User: What surface of the target does this nanobody cover? The target is a homeobox domain-containing protein from a fungus of uncertain classification.

Target: RPKRKRITPDQLHILTELFQQTDTPNHDLREKIAKKLNMTNREVQVWFQNRRAKVNRLRLQQQQQQQ

Starting nanobody: EVQLVESGGGLVQAGDSLRLSCTASGRTISIINMAWFRQAPGKEREFVSVINWLLDRTDYADSVRGRFSISADSAKNTVYLQMNSLKPEDTAVYYCAVPSSARLSLRRTLSSYAHWGQGTQVTVSS

A model of the two together, with the target as the first chain:
């Protein structure tokens, strides 16, 4: 059974709200987000990277479906 | 669920200082912005000050700028309002408030705030 830390629903909600306001937080903002959410700076960075990729994939799928 | 409790109000003379506190409890992980509003008798609730402690940014109503100072202690989930050079016009019930969602921007409007404390009375006599 994996010991991997999982993002809680509350953490995910806050990250998602922040993403809508900035999709590429700088180092200082990531550090503040990380401290607030009890995550590391890298975990926040990776979350934002993955979210940007997901949003871009969904956008491309919608464009293809409208063709 | 978020609960907010204000304290520190009282009766003072014009020119005096007071320090208000607002402590949050419950679901506090989502709290990034905290604001103070006030309501004088017969008047609408008006913005006083706001702090975003994620960004270390503050804003103030023009009527209190330079006299009031907002600060926060995130470890205690507490925001403070230092009120200096108090005037009779500052007499009001002071409320702290938080928005329903995490926000990076500073909001001055009542509609931006979803959770409110019960208020603390500040009375400034001449």
């Amino acid at each position: 059974r994996p010991k991997r830390k999982r993002i809680t629903p509350d953490q995910l909600h806050i990250l998602t709200e922040l993403f809508q306001q900035t999709d590429t937080p700088n180092h200082d903002l990531r550090e503040k987000i990380a401290k607030k959410l009890n995550m590391t700076n890298r975990e926040v960075q990776v979350w934002f990277q993955n979210r940007r990729a997901k949003v871009n994939r969904l956008r491309l799928q919608q464009q293809q479906q409208q063709q | 669920e978020v609960q907010l409790v204000e304290s520190g109000g009282g009766l003072v003379q014009a020119g005096d200082s007071l320090r208000l506190s607002c402590t949050a409890s419950g679901r506090t992980i989502s709290i990034i912005n905290m604001a103070w509003f006030r309501q004088a008798p017969g008047k609408e609730r008006e913005f006083v000050s706001v702090i975003n402690w994620l960004l270390d940014r503050t804003d103030y109503a023009d009527s209190v700028r330079g006299r009031f100072s907002i600060s926060a202690d995130s470890a205690k989930n507490t925001v403070y309002l230092q009120m200096n050079s108090l005037k009779p016009e500052d007499t009001a019930v002071y409320y702290c408030a938080v928005p329903s969602s995490a926000r990076l921007s500073l909001r001055r409007t009542l509609s931006s705030y979803a959770h409110w404390g019960q208020g603390t009375q500040v009375t400034v006599s001449s």

Advisor: It covers a helical face where the target's hydrophobic I14, L18, L29, I33 and L37 lie among charged D10, E17, K32 and K36. All three binding loops, CDR1 to CDR3, reach it. Numbering runs sequentially along each chain, without an antibody scheme. Every structure and binding change here comes from computational prediction, not measurement.

User: Suppose someone swaps in I31L+L104I. Is that an upgrade for binding?

Advisor: No, the prediction is more of a wash, so the starting design stays. Position 31 in CDR1 hydrogen-bonds to target K36 through its backbone, which leucine can do equally well. In CDR3, position 104 gives up target Q21 and T22, keeps L18 and picks up E17. These exchanges may roughly cancel.

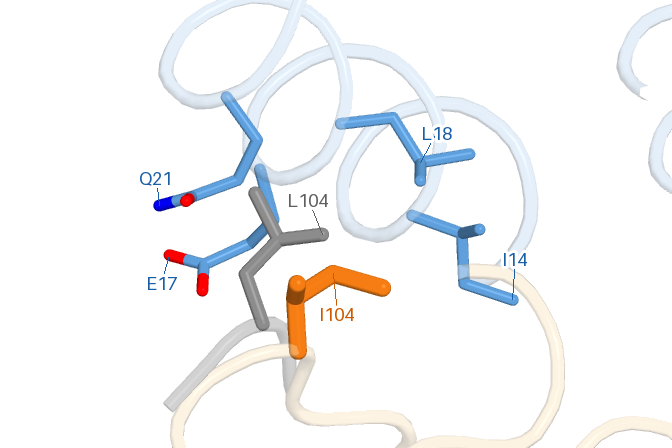
L104I near target I14, E17, L18 and Q21, with the old binder overlaid on the new pose; old side chains are gray, new ones orange and target residues blue. Here and below, any dashes link polar atoms that lie close in one sampled model; the text goes by what most predictions agree on, which may be fewer bonds.

User: How should I31D+L54E rank against the starting design?

Advisor: Below it in predicted binding, with no reliable placement on the target. The original L54, in CDR2, nestles against target L29, K32 and I33. Burying a charge there is plausibly costly despite the nearby lysines, though I31D may contribute.

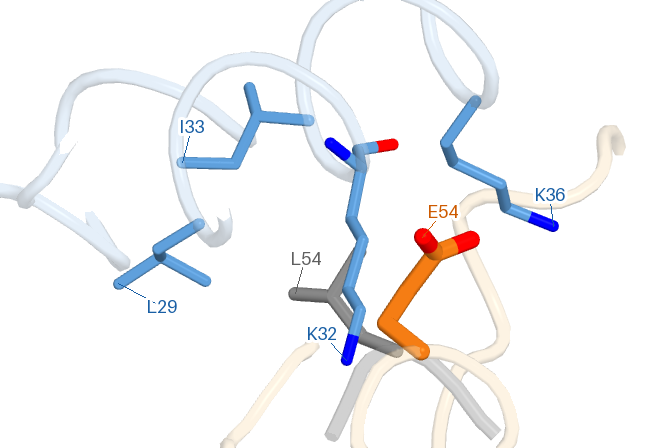
L54E overlaid on the earlier pose, near target L29, K32, I33 and K36.

User: Does S30G+D56E weaken or strengthen binding?

Advisor: It is predicted to weaken it, and the pose becomes uncertain. Originally, binder S30 touches target I14, and binder D56 forms a salt bridge with target K32. Glycine may loosen CDR1, while glutamate keeps the charge but may reach too far.

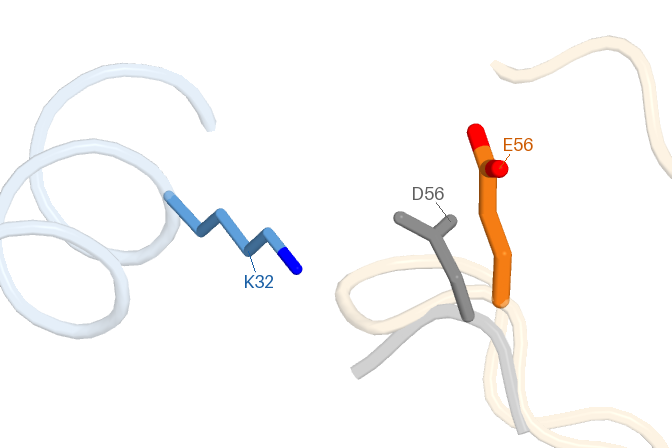
D56E overlaid on the earlier pose, beside target K32.

User: Does L54F+D56Y make the binder less effective?

Advisor: No, it is modelled as about equally effective, and is not kept. Phenylalanine retains contact with target L29, K32 and I33 and adds K36, but loses a backbone hydrogen bond to K32. Tyrosine lies against that lysine in place of the salt bridge, so aromatic contact may compensate for the lost polar bonds.

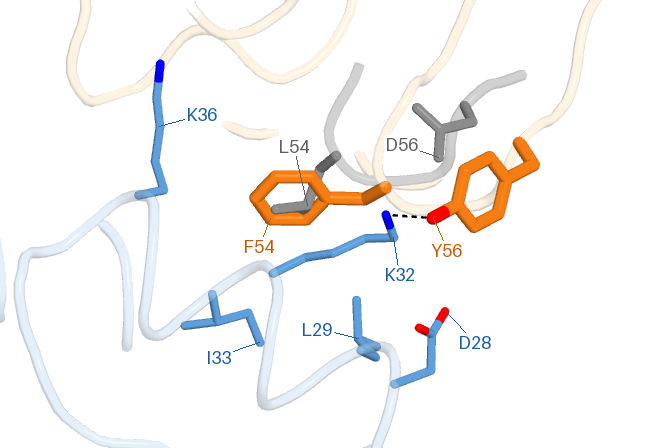
L54F+D56Y with target D28, L29, K32, I33 and K36.

User: Should I expect W53Q+R107S to leave binding intact, or change it?

Advisor: Expect a change for the better, making this the best design so far. In CDR2, tryptophan only grazes target K36, whereas glutamine rests against it and forms a hydrogen bond, as suits an amide beside a lysine. Position 107 in CDR3 has no lasting contact either way.

The pose also shifts: binder T28 now bonds to the backbone of target K36, I29 adds target Q11, and S30 and I31 lose their holds. Glutamine is the likelier cause, but it is not tested alone.

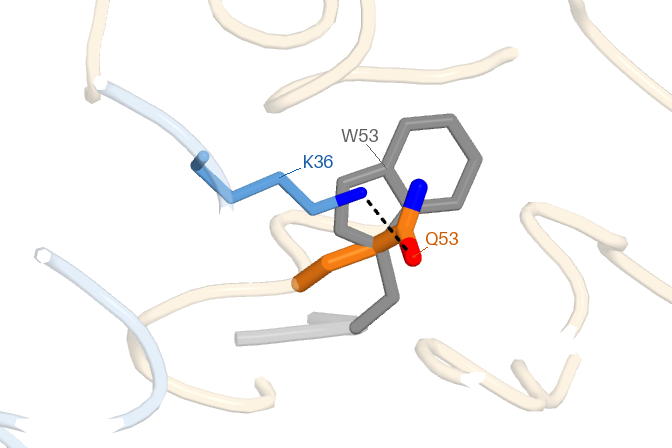
W53Q beside target K36.

User: Building on that, will I29V+I32Y let the binder engage more strongly?

Advisor: No, far less strongly by prediction, with no dependable pose. Binder I29 spans target D10, Q11, I14 and L37, while binder I32 meets I14 and K36. Shrinking one and enlarging the other probably spoils a close CDR1 fit.

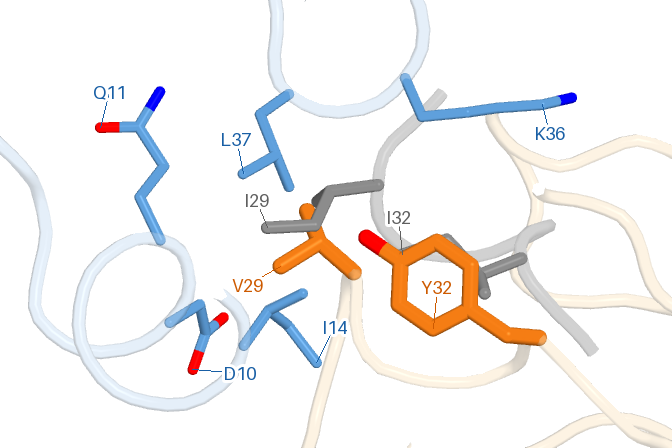
I29V+I32Y with target D10, Q11, I14, K36 and L37.

User: Would L55I+D56V be an upgrade?

Advisor: No, a predicted downgrade. Binder L55 sits against target L18, but isoleucine, branching nearer the backbone, only brushes L18 and Q21. Valine at 56 loses the salt bridge to target K32 and offers nothing in its place.

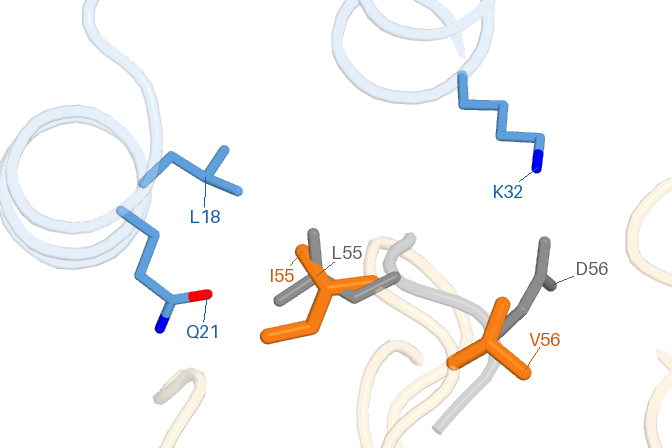
L55I+D56V with target L18, Q21 and K32.

User: Where does I29Y+I31L rank against the best design so far?

Advisor: Lower in predicted binding. Tyrosine gains a hydrogen bond to target D10 but loses Q11 and I14, suggesting that the bond cannot replace a snug hydrophobic fit. Position 31 only skims target K36 with either side chain.

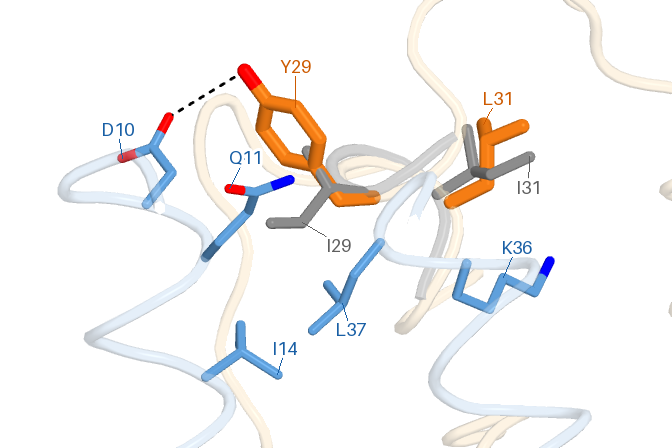
I29Y+I31L with target D10, Q11, I14, K36 and L37.

User: Does L54Q+L104V strengthen or weaken binding?

Advisor: It weakens predicted binding greatly, leaving the pose unresolved. In the best design so far, binder L54 meets target L18, K32, I33 and K36, and L104 covers I14, E17 and L18. Making one polar and the other shorter probably undermines both hydrophobic contacts.

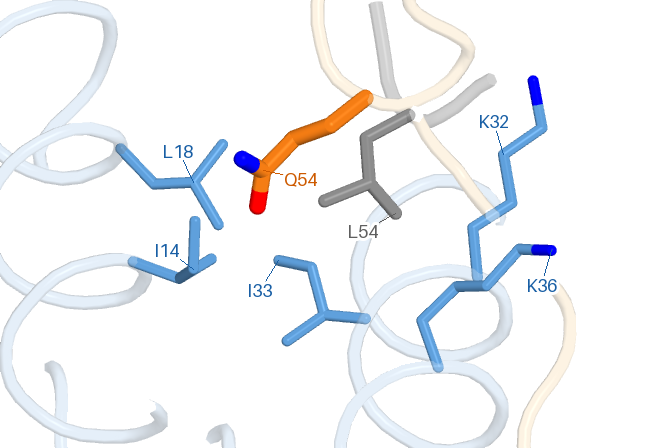
L54Q overlaid on the earlier pose, near target I14, L18, K32, I33 and K36.

User: Is the binder less effective with I29P+L104K?

Advisor: Yes, much less in the model, which finds no convincing pose. Binder I29 shares a backbone hydrogen bond with target K36, and proline restricts the backbone and removes its amide hydrogen. Lysine at 104 could pair with target E17, but also brings charge toward hydrophobic I14 and L18.

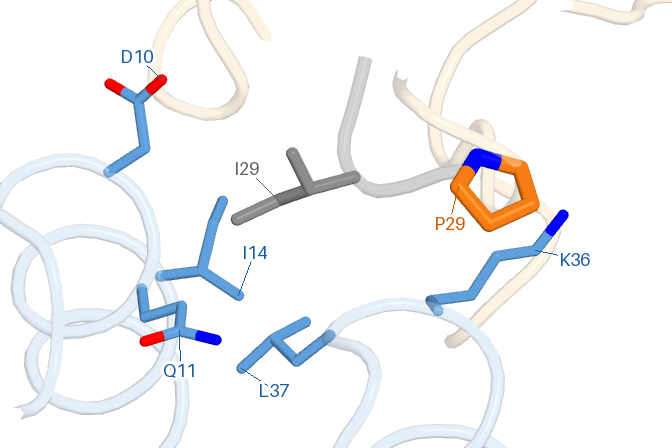
I29P overlaid on the earlier pose, near target D10, Q11, I14, K36 and L37.

User: Should I expect I31W+L54W to leave binding intact?

Advisor: No, expect a large change for the worse, with no trustworthy pose. Binder I31 has little target contact to lose, but L54 fits among target L18, K32, I33 and K36. Phenylalanine is tolerated at 54 in an earlier design, yet tryptophan may be too bulky at either position.

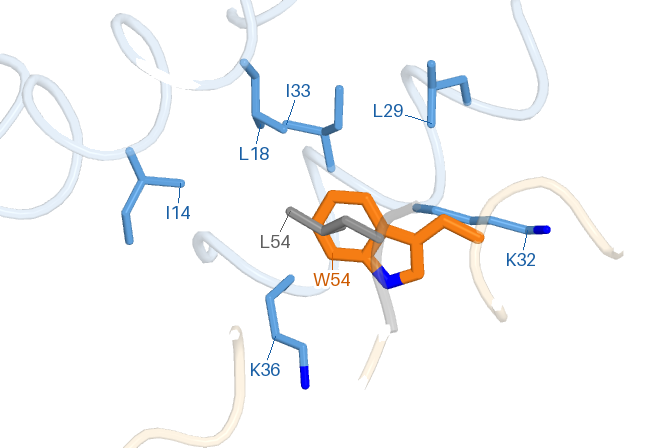
L54W with target I14, L18, L29, K32, I33 and K36.

User: Will I31D+D56Q make it engage more strongly?

Advisor: No, the prediction is less strongly, and the placement is uncertain. Aspartate at 31 might seem suited to nearby target K36, but both designs containing it do worse. Neutral glutamine at 56 also cannot keep the salt bridge to target K32, so the cause is ambiguous.

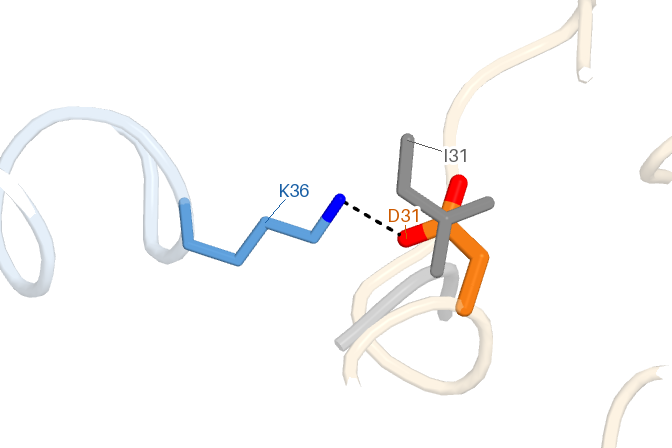
I31D beside target K36.

User: Suppose R27T+T28A goes in. Is that an upgrade?

Advisor: No, it is a computed downgrade. Binder R27 forms a salt bridge with target D10, and T28 hydrogen-bonds to the backbone of target K35 and K36. Threonine lacks arginine's charge and reach, alanine has no hydroxyl, and neither holds the target. Binder I29 also loses target I14, and L54 loses K36.

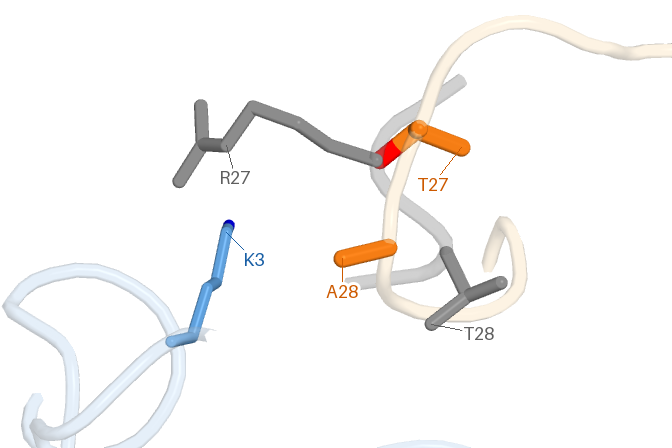
R27T+T28A with target K3, the old binder overlaid on the new pose.

User: How does I32P+L104F rank?

Advisor: Far below the best design so far in predicted binding, without a settled pose. Binder I32 and L104 both normally lean on target I14. Proline may distort CDR1, and a rigid ring may not fit leucine's place beside target E17 and L18.

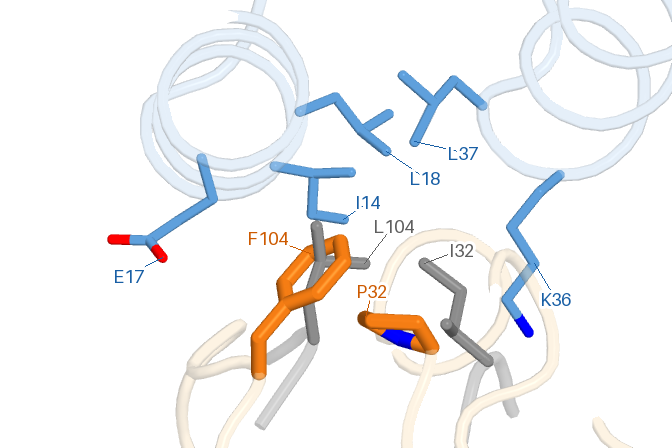
I32P+L104F with target I14, E17, L18, K36 and L37.

User: Does L54I+S105R weaken or strengthen binding?

Advisor: It is predicted to strengthen it, and becomes the best design so far. Isoleucine keeps target L18, I33 and K36 but drops K32, while position 105 in CDR3 makes no consistent contact before or after. The contacts do not explain the gain.

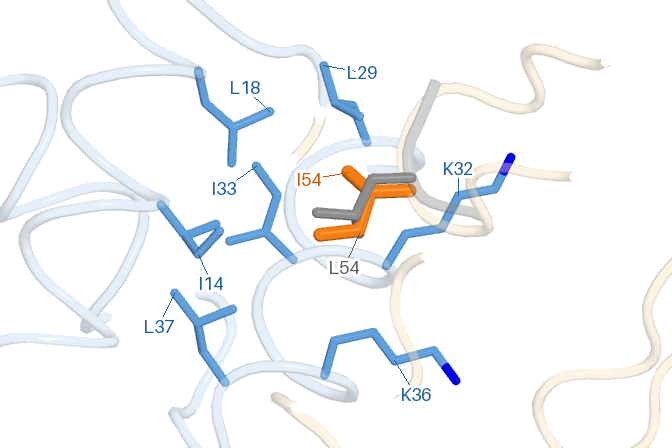
L54I with target I14, L18, L29, K32, I33, K36 and L37.

User: Does adding A102P+A114G make that binder less effective?

Advisor: No, more effective by prediction, so both changes carry forward. In CDR3, alanine at 102 touches target I14, and proline reaches D10 as well. Its ring may add contact and steady the loop, though an indirect effect from position 114, which stays off the target, is possible.

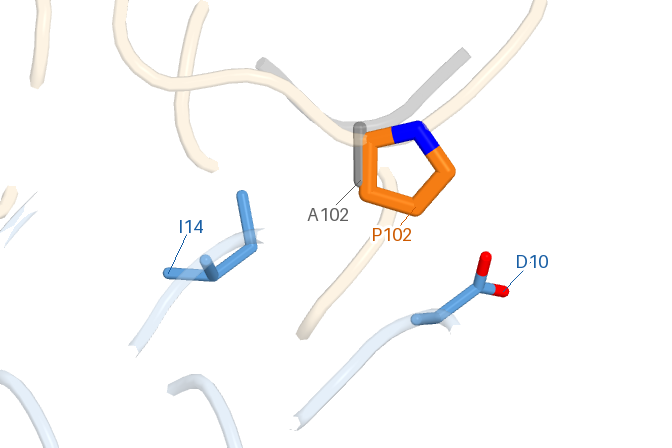
A102P with target D10 and I14.

User: Should I expect I29V+R103N to leave that binding intact, or change it?

Advisor: Expect a change for the worse. Valine keeps target D10 and the backbone bond to K36, but loses Q11, I14 and L37, and binder T28 loses its bond to target K35. Position 103 stays marginal near target I14 and E17, so the shorter side chain at 29 is the likelier cause.

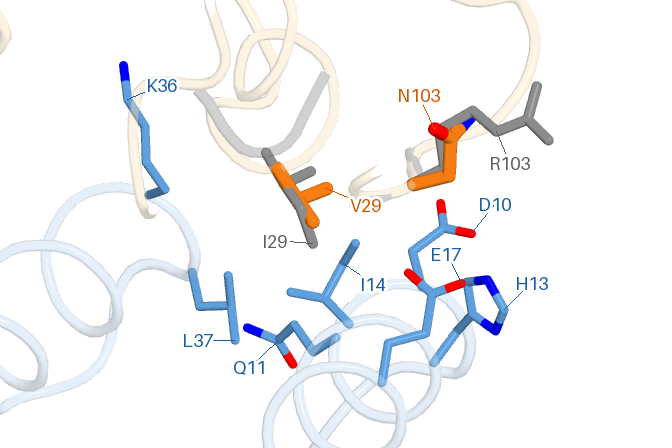
I29V+R103N with target D10, Q11, H13, I14, E17, K36 and L37.

User: Will I54V+D56F let it engage more strongly?

Advisor: No, far less strongly in the model, with no credible pose. Binder I54 now rests on target I33 and K36, which valine may struggle to reach. Phenylalanine removes the salt bridge to target K32. Tyrosine at 56 is tolerated earlier, but with a larger neighbor at 54.

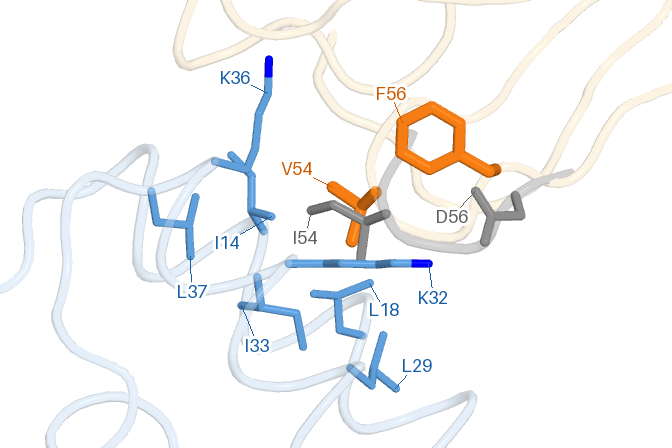
I54V+D56F with target I14, L18, L29, K32, I33, K36 and L37.

User: Would I29L+Q53L be an upgrade?

Advisor: No, a large predicted downgrade. Leucine at 29 keeps target L37 and adds N38, but loses D10, Q11, I14 and the backbone bond to K36. Leucine at 53 cannot make glutamine's hydrogen bond to that lysine, and binder T28 loses its hold too. New bonds from binder I31 and N77 to target K36, and from R103 to target H13, apparently do not compensate.

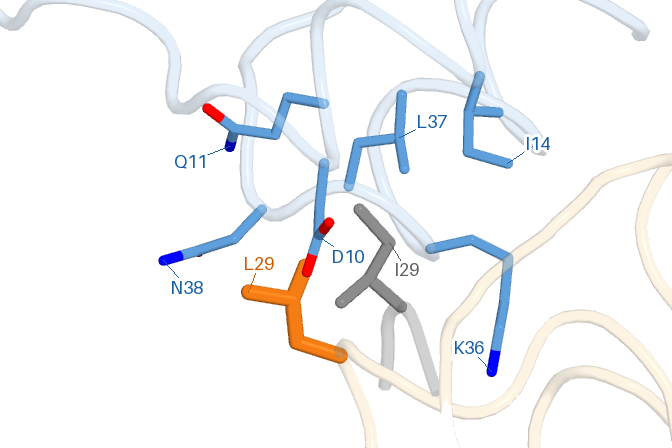
I29L with target D10, Q11, I14, K36, L37 and N38.

User: Which design is best overall?

Advisor: The one carrying W53Q+L54I+A102P+S105R+R107S+A114G. Its predicted binding is far better than the starting design's, and its interface is modelled with confidence.

Final nanobody: EVQLVESGGGLVQAGDSLRLSCTASGRTISIINMAWFRQAPGKEREFVSVINQILDRTDYADSVRGRFSISADSAKNTVYLQMNSLKPEDTAVYYCAVPSSPRLRLSRTLSSYGHWGQGTQVTVSS

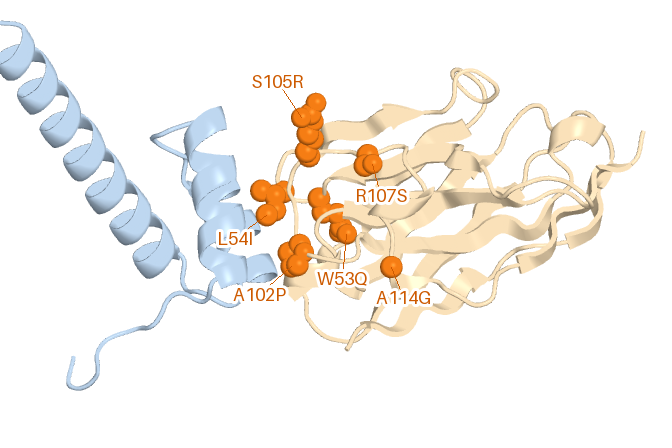
The whole final complex, with the target pale blue, the binder pale orange and side chains that differ from the start as orange spheres.

User: What does this target want from a binder?

Advisor: The predictions favor closely fitted hydrophobic side chains over target I14, L18, I33 and L37. Binder I29 is the clearest case, since every design replacing it does worse. Binder I32, P102 and L104 help cover the patch, with leucine at 55 and a medium-sized hydrophobic residue at 54.

Around that patch, they favor matched polar partners: binder R27 for target D10, T28 for the backbone of K35 and K36, Q53 for K36, D56 for K32 and R57 for Q21.

They disfavor designs with polar residues, valine or tryptophan at 54, proline or tyrosine at 32, or valine, lysine or phenylalanine at 104. All changes come in pairs, so these preferences for individual positions remain inferences.